Student: A lysine on a loop of Gar1, an H/ACA RNA-protein complex protein from the TACK group, faces this antibody Fv. What surrounds it?

Target: MSPRLVFNWVIVAILRRIGKILSAVPSGHFLASAEHVPKLGTLLFSSSGKELGRVEDVLGPVSSPFLLVRPHSNSVLPGAQLFVKRGRASERRNKIG

Starting design: VH: EVKLLESGGGLVQPGGSLKLSCAASGFTFSDYYMNWVRQAPGKGLEWIGEIDPEGSTINYTPSLKDKFIISRDNAKNTLYLQMIKVRSEDTALYYCVREDDWTDALESWGQGTLVTVSA VL: QAVVTQESALTTSPGETVTLTCRSSTGAVTFKNYANWVQEKPDHLFTGLIGGTVNRAPGVPARFSGSLIGDKAALTITGAQTEDEAIYFCALEYNKNLVFGGGTKLTVL

This is the structural model for those sequences.
């Protein structure tokens, strides 16, 4: 049995919706709504597990926080739903800021 | 049910060393950031440090950096705190804490293990 | 090192709304300080309530909410209950280091 197949199943099974893309902004980033405030650098995924980008900044009022998203894919469009992976917090914390 | 059980506390002389353990169960230990926090008698909480899920990145309170070594053994579901050249001010309850991976809250705490540093 | 400051004690009554605050010596508290709130009940029973300033931990009652108010992080208990009598610690993150405040003793009469 391939270790890659086992990892793929586990990763796909643990996605949680965090928000959605609202609009593009002039800097080439996207503005998104958020249900939770993630740490900066958190990787963002589609419902199918495709990496879409990462959290660059958190903005706006506490009652309605927004994420500034740095895209990693041409597929990042307004209305796209955003997911985080459970157990993937180490990736954002291990990156040098 | 998440369970964290600290052990290895006790009486130690100044200048001695001690290694604390935290046995984890009820969750996938290797997926979580783990923390050590201490509380000296009659005092508030002091964060000692954190260790990432893989055990490759460890962050400490700067003043404690050379006094403590945090490590983990994911095969044994165990978190460790090595205390080096202890002093009387290291007398405290030492807590093992799991950080929630969704909210980042310091969600689950053990009961603590008491370290007493006395001549 | 940064100093995190909380009210030493607050008193409320069942059904009232009470807000605890968490101030940083370095300036205004923002989302980048990832404010964390922890409850301590008698015999050193600790439970995490809030992470990331606003994120309620699983199983925490909805009456607990985290926010930023002015320059401070805040924990609001909307409709306090007698079992909410506890010590509440906040912690703020600075360059991957977590610093606790001194704790607020909440009395619910």
């Amino acid at each position: 049995m391939s270790p890659r197949l086992v990892f793929n199943w586990v990763i796909v099974a643990i996605l949680r919706r965090i928000g959605k893309i609202l609009s593009a902004v002039p800097s080439g980033h996207f503005l998104a709504s958020a249900e939770h405030v993630p740490k900066l650098g958190t990787l963002l995924f589609s419902s199918s597990g495709k990496e879409l980008g990462r959290v660059e900044d958190v903005l706006g009022p506490v009652s309605s926080p927004f994420l500034l998203v740095r895209p990693h894919s041409n597929s990042v469009l307004p209305g796209a739903q955003l997911f985080v992976k459970r157990g993937r917090a180490s990736e954002r914390r291990n990156k040098i800021g | 049910e998440v369970k964290l059980l600290e052990s290895g506390g006790g009486l130690v002389q100044p200048g001695g060393s001690l290694k604390l353990s935290c046995a984890a169960s009820g969750f996938t230990f290797s997926d979580y950031y783990m923390n050590w926090v201490r509380q000296a008698p009659g005092k508030g909480l002091e964060w000692i440090g954190e260790i990432d899920p893989e055990g490759s990145t460890i962050n400490y309170t700067p003043s404690l950096k050379d006094k403590f070594i945090i490590s983990r053994d994911n095969a044994k579901n165990t978190l460790y705190l090595q205390m080096i050249k202890v002093r009387s001010e290291d007398t405290a309850l030492y807590y093992c804490v799991r950080e929630d991976d969704w909210t980042d809250a310091l969600e689950s705490w053990g009961q603590g293990t008491l370290v007493t540093v006395s001549a | 090192q940064a100093v995190v400051t909380q009210e030493s004690a607050l008193t409320t009554s069942p059904g009232e709304t009470v807000t605890l605050t968490c101030r940083s010596s370095t300036g205004a508290v923002t989302f980048k300080n990832y404010a964390n709130w922890v409850q301590e009940k008698p015999d050193h029973l600790f439970t995490g309530l809030i992470g990331g300033t606003v994120n309620r931990a699983p199983g925490v009652p909805a009456r607990f909410s985290g926010s930023l108010i002015g320059d401070k992080a805040a924990l609001t208990i909307t409709g306090a209950q007698t079992e909410d009598e506890a010590i509440y610690f906040c912690a703020l993150e600075y360059n991957k280091n977590l610093v606790f405040g001194g704790g607020t003793k909440l009395t619910v009469l």

Tutor: That is Gar1's Lys39. It forms salt bridges with VH Glu99 and VL Glu93 and lies against VH Asp104 and VL Tyr34. Binder residues carry VH or VL, unprefixed residues are Gar1's, and numbering is sequential along each chain. All structures and binding effects here are computed rather than measured, so they could be mistaken.

Student: Would you expect VL Val54→Ile to destabilise the complex?

Tutor: No, the complex is predicted to be stabilised. Valine touches Val37, while isoleucine reaches both Val37 and Val62, and VL Phe31 picks up Pro61. The extra carbon probably covers this hydrophobic patch better. The replacement is carried forward.

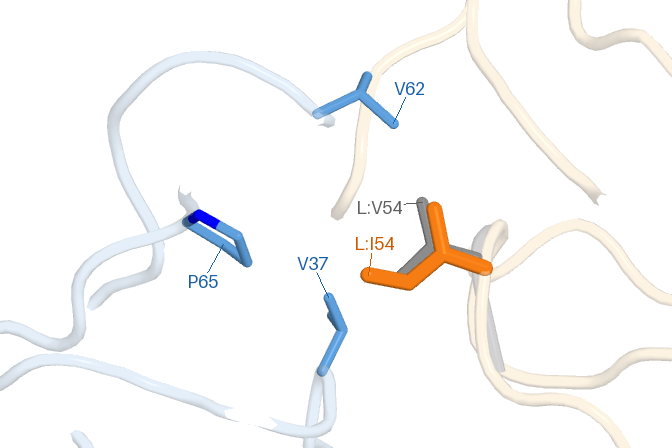
VL Val54→Ile, with the old side chain gray, the new one orange, and the target's Val37, Val62 and Pro65 blue. Here and below, any dashes link polar atoms that lie close in one sampled model; the text goes by what most predictions agree on, which may be fewer bonds.

Student: Does VH Tyr33→Ile with VL Asn55→Leu make the binder stickier?

Tutor: No, far less sticky by prediction, and the variant cannot be placed reliably. VH Tyr33 only grazes Asn94, but VL Asn55 rests on His36 and hydrogen-bonds to the Val37 backbone. Leucine's side chain cannot make that bond, though either replacement could be responsible.

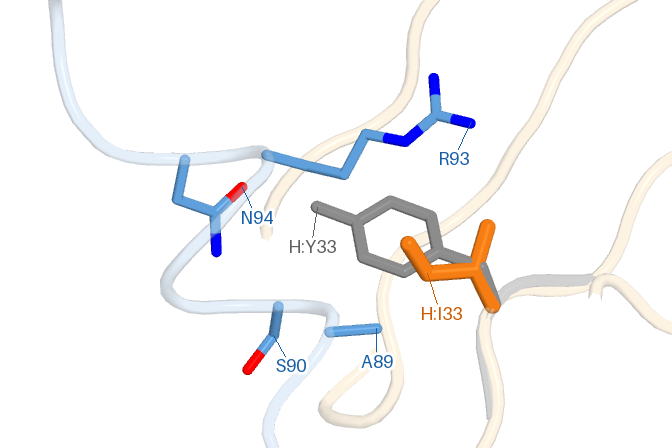
VH Tyr33→Ile, laid onto the earlier design's pose, near Ser90, Arg93 and Asn94.

Student: Does the variant with VL Tyr34→Glu and VL Asn55→Gln bind less well than the best design so far?

Tutor: Yes, far less well in the model, with no trustworthy pose. The original residues hydrogen-bond to the backbone at Leu40 and Val37 respectively. Glutamate might seem suited to nearby Lys39, but such bonds need precise reach, which both replacements alter.

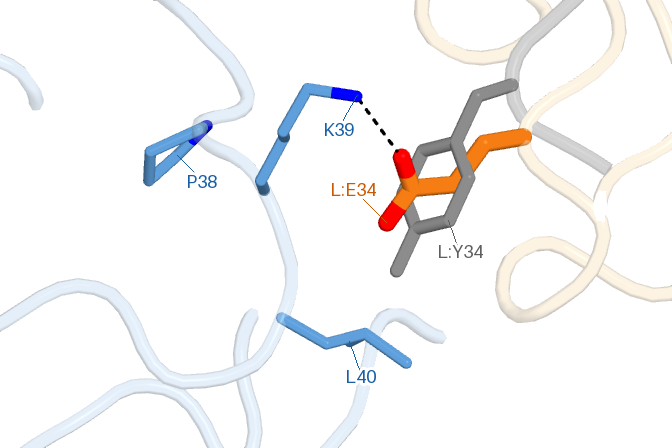
VL Tyr34→Glu beside Pro38, Lys39 and Leu40.

Student: Does VH Tyr33→Ala with VL Ile54→Ala compromise binding?

Tutor: Yes, predicted binding is severely compromised. Alanine is probably too short to span Val37 and Val62 as VL Ile54 does. However, the VH ring disappears in the same step, and there is no dependable pose to interpret.

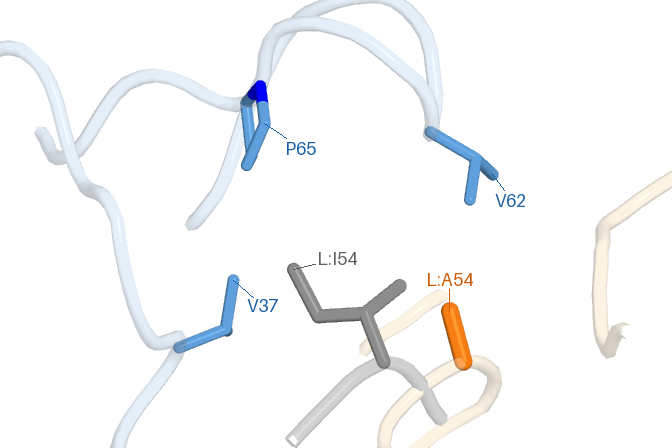
VL Ile54→Ala beside Val37, Val62 and Pro65.

Student: Any binding benefit from VH Glu99→Trp with VH Asp101→Tyr?

Tutor: None, the pair is a predicted liability. VH position 99 only brushes Lys39 with either side chain. The tyrosine keeps aspartate's contact with Arg86 but loses its hydrogen bond to the Gly87 backbone. Removing two acids beside a basic surface may cost more than VH Asp104's new salt bridge with Lys39 returns.

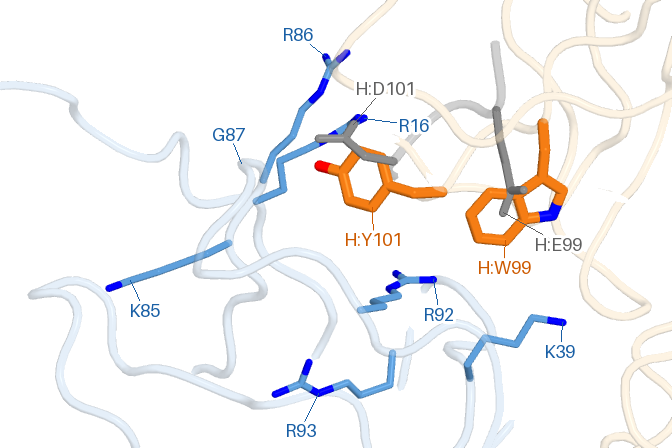
VH Asp101→Tyr and VH Glu99→Trp near Lys39, Arg86, Gly87 and Arg92.

Student: Would you expect VH Asp52→Tyr with VH Asp101→Trp to destabilise the complex?

Tutor: No, the modelled complex is stabilised. Tryptophan gives up the Gly87 bond but spreads across Ile14, Leu15, Arg16, Val84, Lys85 and Arg86. Its broad ring suits nonpolar side chains and the carbon stems of basic ones. VH Tyr52 meets Glu91 and hydrogen-bonds to Asn94, where aspartate has no steady partner. VH Asp31 and VH Tyr32 also engage Arg86. Both replacements are kept, though their shares of the gain are unknown.

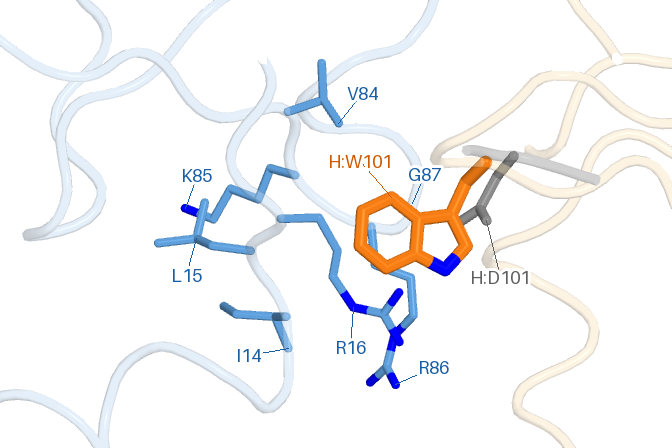
VH Asp101→Trp among Ile14, Leu15, Arg16, Val84, Lys85 and Arg86.

Student: Does VH Glu50→Leu with VL Glu93→Arg make the binder stickier?

Tutor: No, it is computed to be less sticky. Two salt bridges vanish, VH Glu50's with Arg92 and VL Glu93's with Lys39, and neither newcomer finds a lasting contact. These basic target residues seem to prefer acidic partners here.

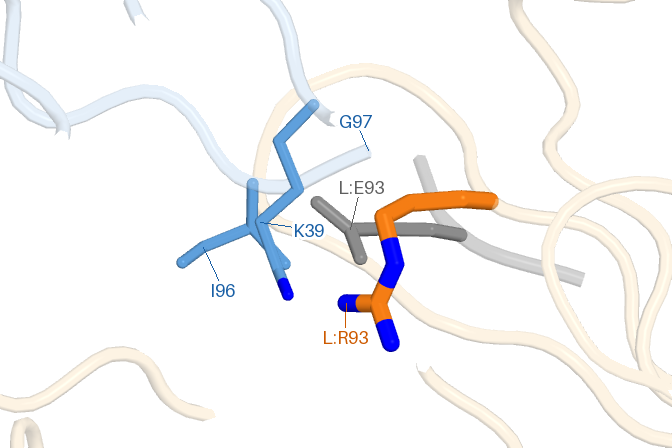
VL Glu93→Arg with Lys39, Ile96 and Gly97.

Student: Does the variant with VH Trp101→Asp and VL Lys32→Leu bind less well?

Tutor: Yes, far less well, the prediction says. Aspartate recovers the Gly87 backbone bond but surrenders the tryptophan's whole footprint, and VH Asp31 and VH Tyr32 leave Arg86. Leucine still touches Leu40 but lacks lysine's salt bridge with Asp57. Both losses plausibly contribute.

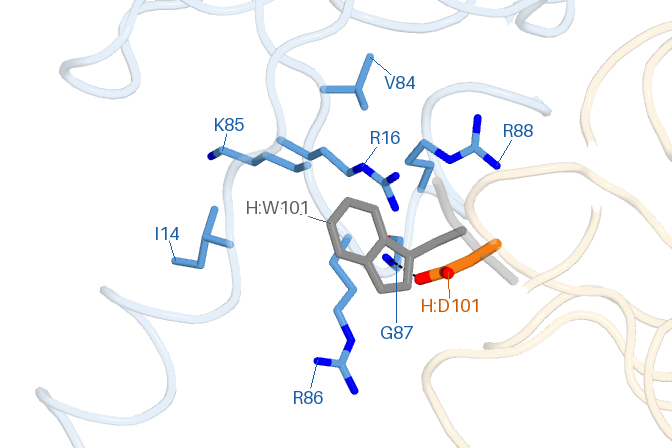
VH Trp101→Asp near Ile14, Arg16, Val84, Arg86 and Gly87.

Student: Does VH Tyr33→Val with VL Tyr34→Trp compromise binding relative to the best design so far?

Tutor: Yes, modelled binding suffers badly. VH Tyr33 now lies against Arg92 and bonds to its backbone, whereas valine merely skims Ser90. The tryptophan covers Val37 through Leu40 but lacks VL Tyr34's bond to the Leu40 backbone. Wider contact apparently fails to replace what the tyrosines provide.

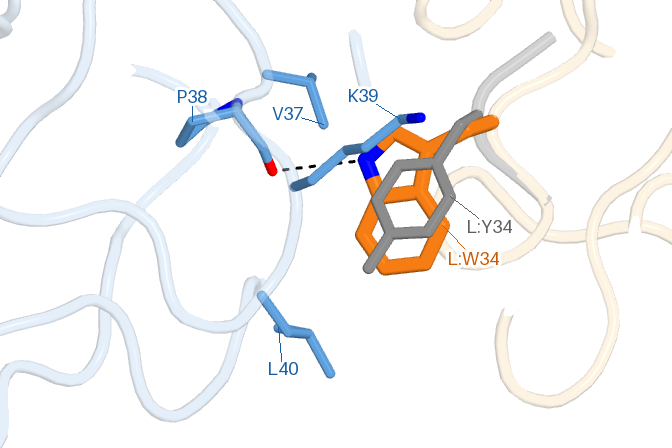
VL Tyr34→Trp beside Val37, Pro38, Lys39 and Leu40.

Student: Any binding benefit from VH Ser30→Asp?

Tutor: No benefit and no harm to speak of are predicted. Both side chains hardly reach Arg88, so the added charge is probably too peripheral to matter. Serine stays.

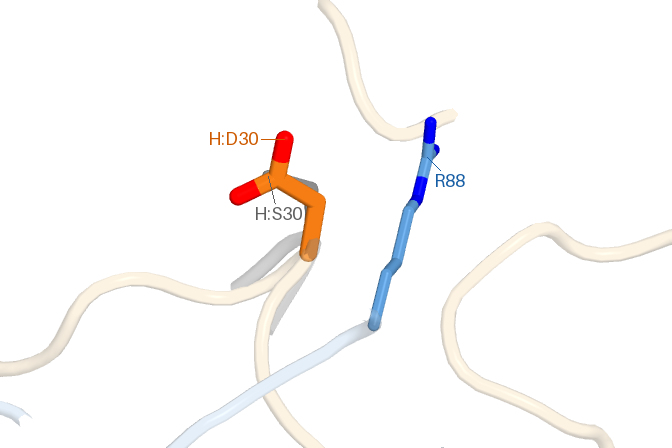
VH Ser30→Asp near Arg88.

Student: Would you expect VH Thr28→Ser with VL Ile54→Arg to destabilise the complex?

Tutor: Yes, destabilisation is expected. The VH replacement loses only a glancing touch on Arg86. Arginine trades isoleucine's packing against Val37 for faint contacts with Glu35, Val62 and Pro65, and neighbouring VL Asn55 loses its backbone bond. A long, charged side chain probably fits this nonpolar patch poorly.

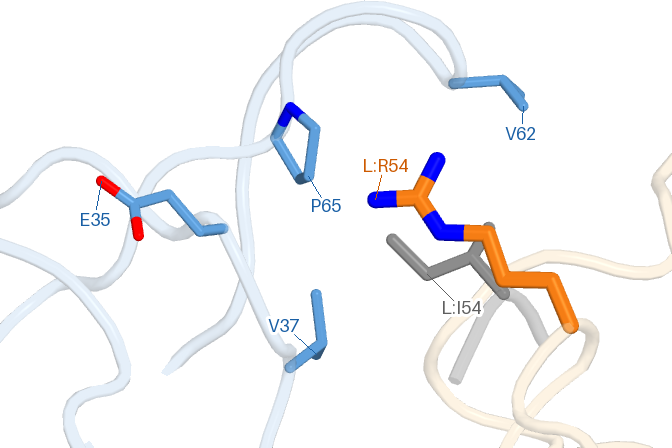
VL Ile54→Arg with Glu35, Val37, Val62 and Pro65.

Student: Does VL Arg56→Tyr with VL Glu93→Asp make the binder stickier?

Tutor: No, far less sticky in the model. Aspartate keeps the charge but is one carbon shorter, and the salt bridge with Lys39 dwindles to a marginal contact. That suggests reach matters, although the tyrosine, which loses arginine's light touch on His36, may also contribute.

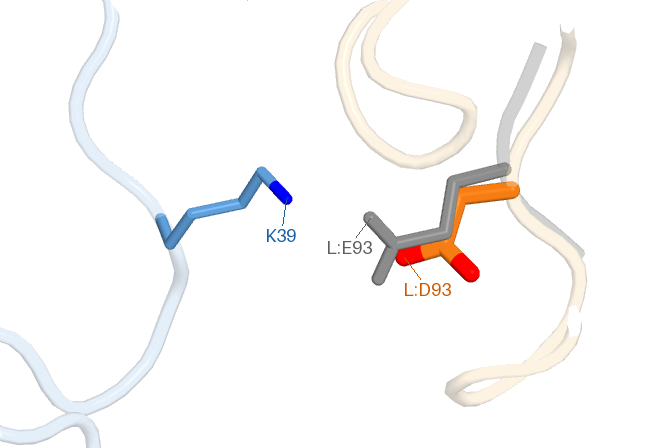
VL Glu93→Asp beside Lys39.

Student: Does the variant with VH Asp104→Gln and VL Tyr34→Met bind less well?

Tutor: Yes, it is predicted to bind less well. Glutamine stays against Lys39 but drops the salt bridge with Arg92. Methionine lines Val37, Pro38 and Lys39 without tyrosine's bond to Leu40. A new salt bridge between VH Glu50 and Lys39 apparently does not compensate.

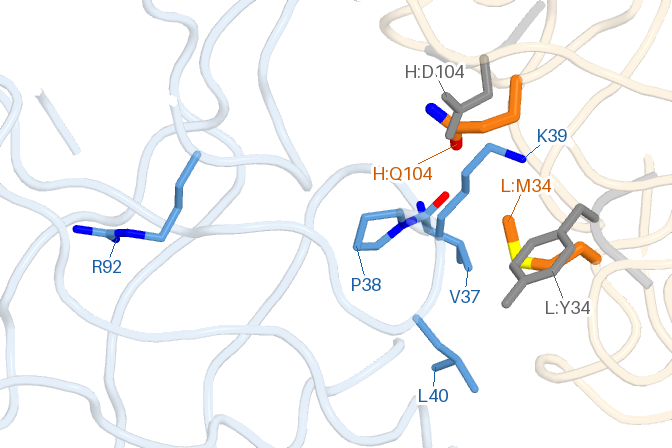
VL Tyr34→Met and VH Asp104→Gln around Val37, Lys39, Leu40 and Arg92.

Student: Does VH Asp104→Ile with VL Phe31→Tyr compromise binding?

Tutor: No, it's a predicted improvement, and both replacements are carried forward. Tyrosine retains the ring's contacts with Val37, Val58 and Pro65 and adds a hydrogen bond to the Val62 backbone. Isoleucine gives up the Arg92 salt bridge but still lies against Lys39, whose carbon stem may suit it. VH Trp102 also gains a hydrogen bond to His36. Either replacement could drive the gain.

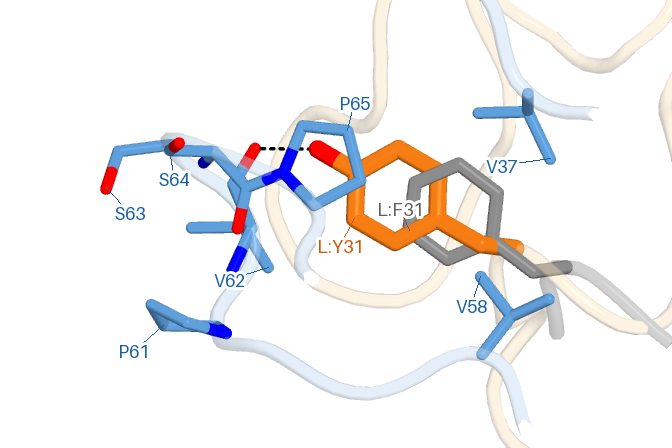
VL Phe31→Tyr among Val37, Val58, Val62 and Pro65.

Student: Any binding benefit from VH Glu50→Ile with VL Tyr31→Phe?

Tutor: None, it's a large computed liability, and the pose becomes uncertain. Isoleucine cannot reproduce glutamate's salt bridge with Arg92, and phenylalanine has no hydroxyl for the Val62 backbone. Presumably the step removes a polar anchor from each chain.

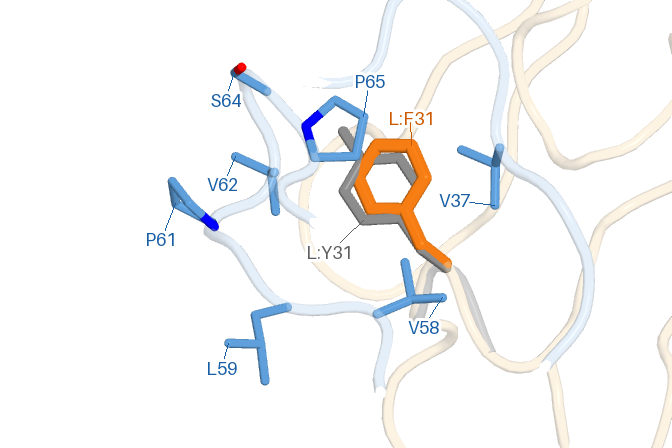
VL Tyr31→Phe, laid onto the earlier design's pose, near Val37, Val58, Val62 and Pro65.

Student: Would you expect VH Asp31→Ser with VH Glu54→Asp to destabilise the complex?

Tutor: Yes, the predicted complex is greatly destabilised, and the binder sits differently. VH Asp31 pairs with Arg86, whereas the serine makes a backbone hydrogen bond with His36. VH Glu54 contacts Arg88 and Glu91, while the shorter aspartate holds nothing steadily. Any relief from Glu91's like charge seems outweighed.

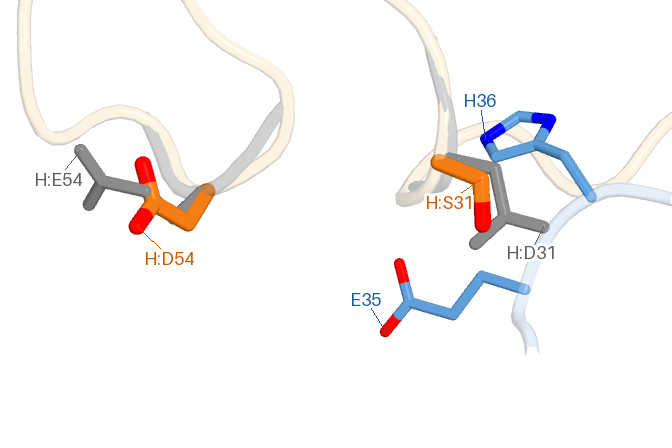
VH Asp31→Ser and VH Glu54→Asp, with the old binder laid onto the new pose, near Glu35 and His36.

Student: Does VL Tyr34→Gly make the binder stickier?

Tutor: No, less sticky by prediction. Glycine loses the packing against Val37 and Lys39 and the bond to the Leu40 backbone, and VH Tyr32 slips off Arg86. This lone replacement isolates the tyrosine's value, though it cannot separate ring from hydroxyl.

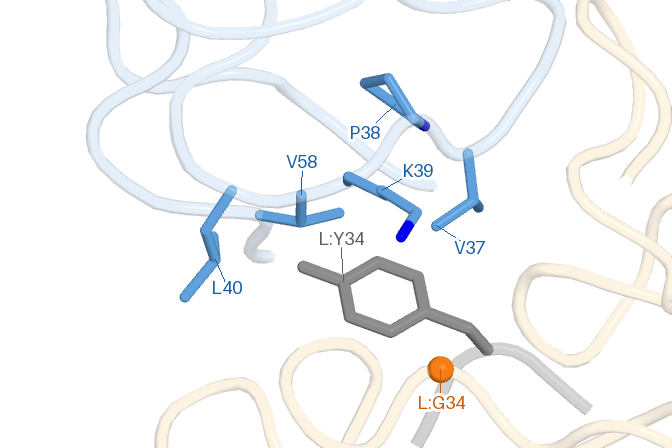
VL Tyr34→Gly beside Val37, Lys39 and Leu40.

Student: Does the variant with VH Asp31→His and VL Ile54→Val bind less well than the best design so far?

Tutor: Yes, far less well as modelled, again in a different pose. Histidine contacts Glu35 and His36 in place of aspartate's Arg86 and Gly87, and valine loses isoleucine's hold on Val37 and Pro65. Both steps that replace VH Asp31 shift the pose, suggesting its salt bridge helps orient the binder, but neither changes it alone.

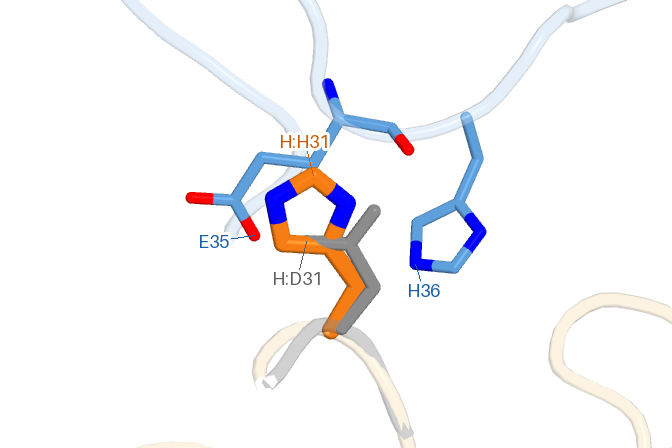
VH Asp31→His, with the old binder laid onto the new pose, near Glu35 and His36.

Student: Which design comes out best overall?

Tutor: The one combining VH Asp52→Tyr, VH Asp101→Trp, VH Asp104→Ile, VL Phe31→Tyr and VL Val54→Ile. It is predicted to bind far better than the start, with a confidently modelled interface.

Final design: VH: EVKLLESGGGLVQPGGSLKLSCAASGFTFSDYYMNWVRQAPGKGLEWIGEIYPEGSTINYTPSLKDKFIISRDNAKNTLYLQMIKVRSEDTALYYCVREDWWTIALESWGQGTLVTVSA VL: QAVVTQESALTTSPGETVTLTCRSSTGAVTYKNYANWVQEKPDHLFTGLIGGTINRAPGVPARFSGSLIGDKAALTITGAQTEDEAIYFCALEYNKNLVFGGGTKLTVL

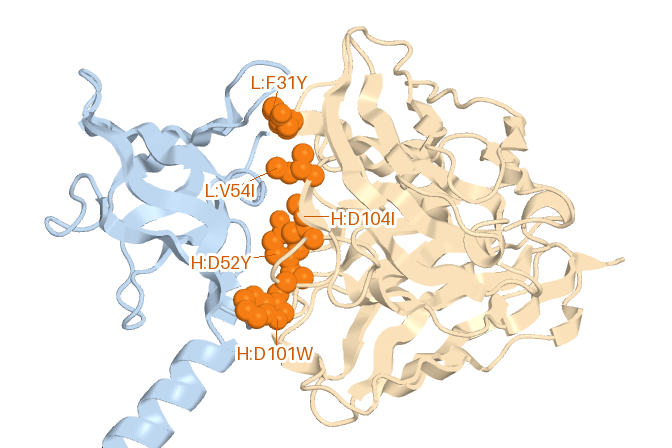
The whole final complex, with Gar1 pale blue, the binder pale orange and the side chains that differ from the start as orange spheres.

Student: So what does Gar1 want from a binder?

Tutor: The predictions favor nonpolar bulk on two patches: tryptophan at VH 101 across the surface around Ile14 and Val84, and isoleucine at VL 54 against Val37. They also favor side chains that hydrogen-bond to exposed backbone, namely tyrosines at VL 31, VL 34 and VH 33, and asparagine at VL 55. VH Tyr52 against Glu91, VH Trp102 against Arg16 and His36, and VH Ile104 against Lys39 add packing.

Around these, the favored design matches charges: VL Glu93 and VH Glu99 with Lys39, VH Glu50 with Arg92, VH Asp31 with Arg86, and VL Lys32 with Asp57. Not every salt bridge is needed, as VH 104 shows.

The predictions argue against shortening or reversing the acid at VL 93, neutralising VH 31 or VH 50, putting a small or charged side chain at VL 54, and trading a backbone hydrogen bond for more surface contact. Most of this rests on paired replacements, so the clearest individual cases are VL Ile54 and VL Tyr34.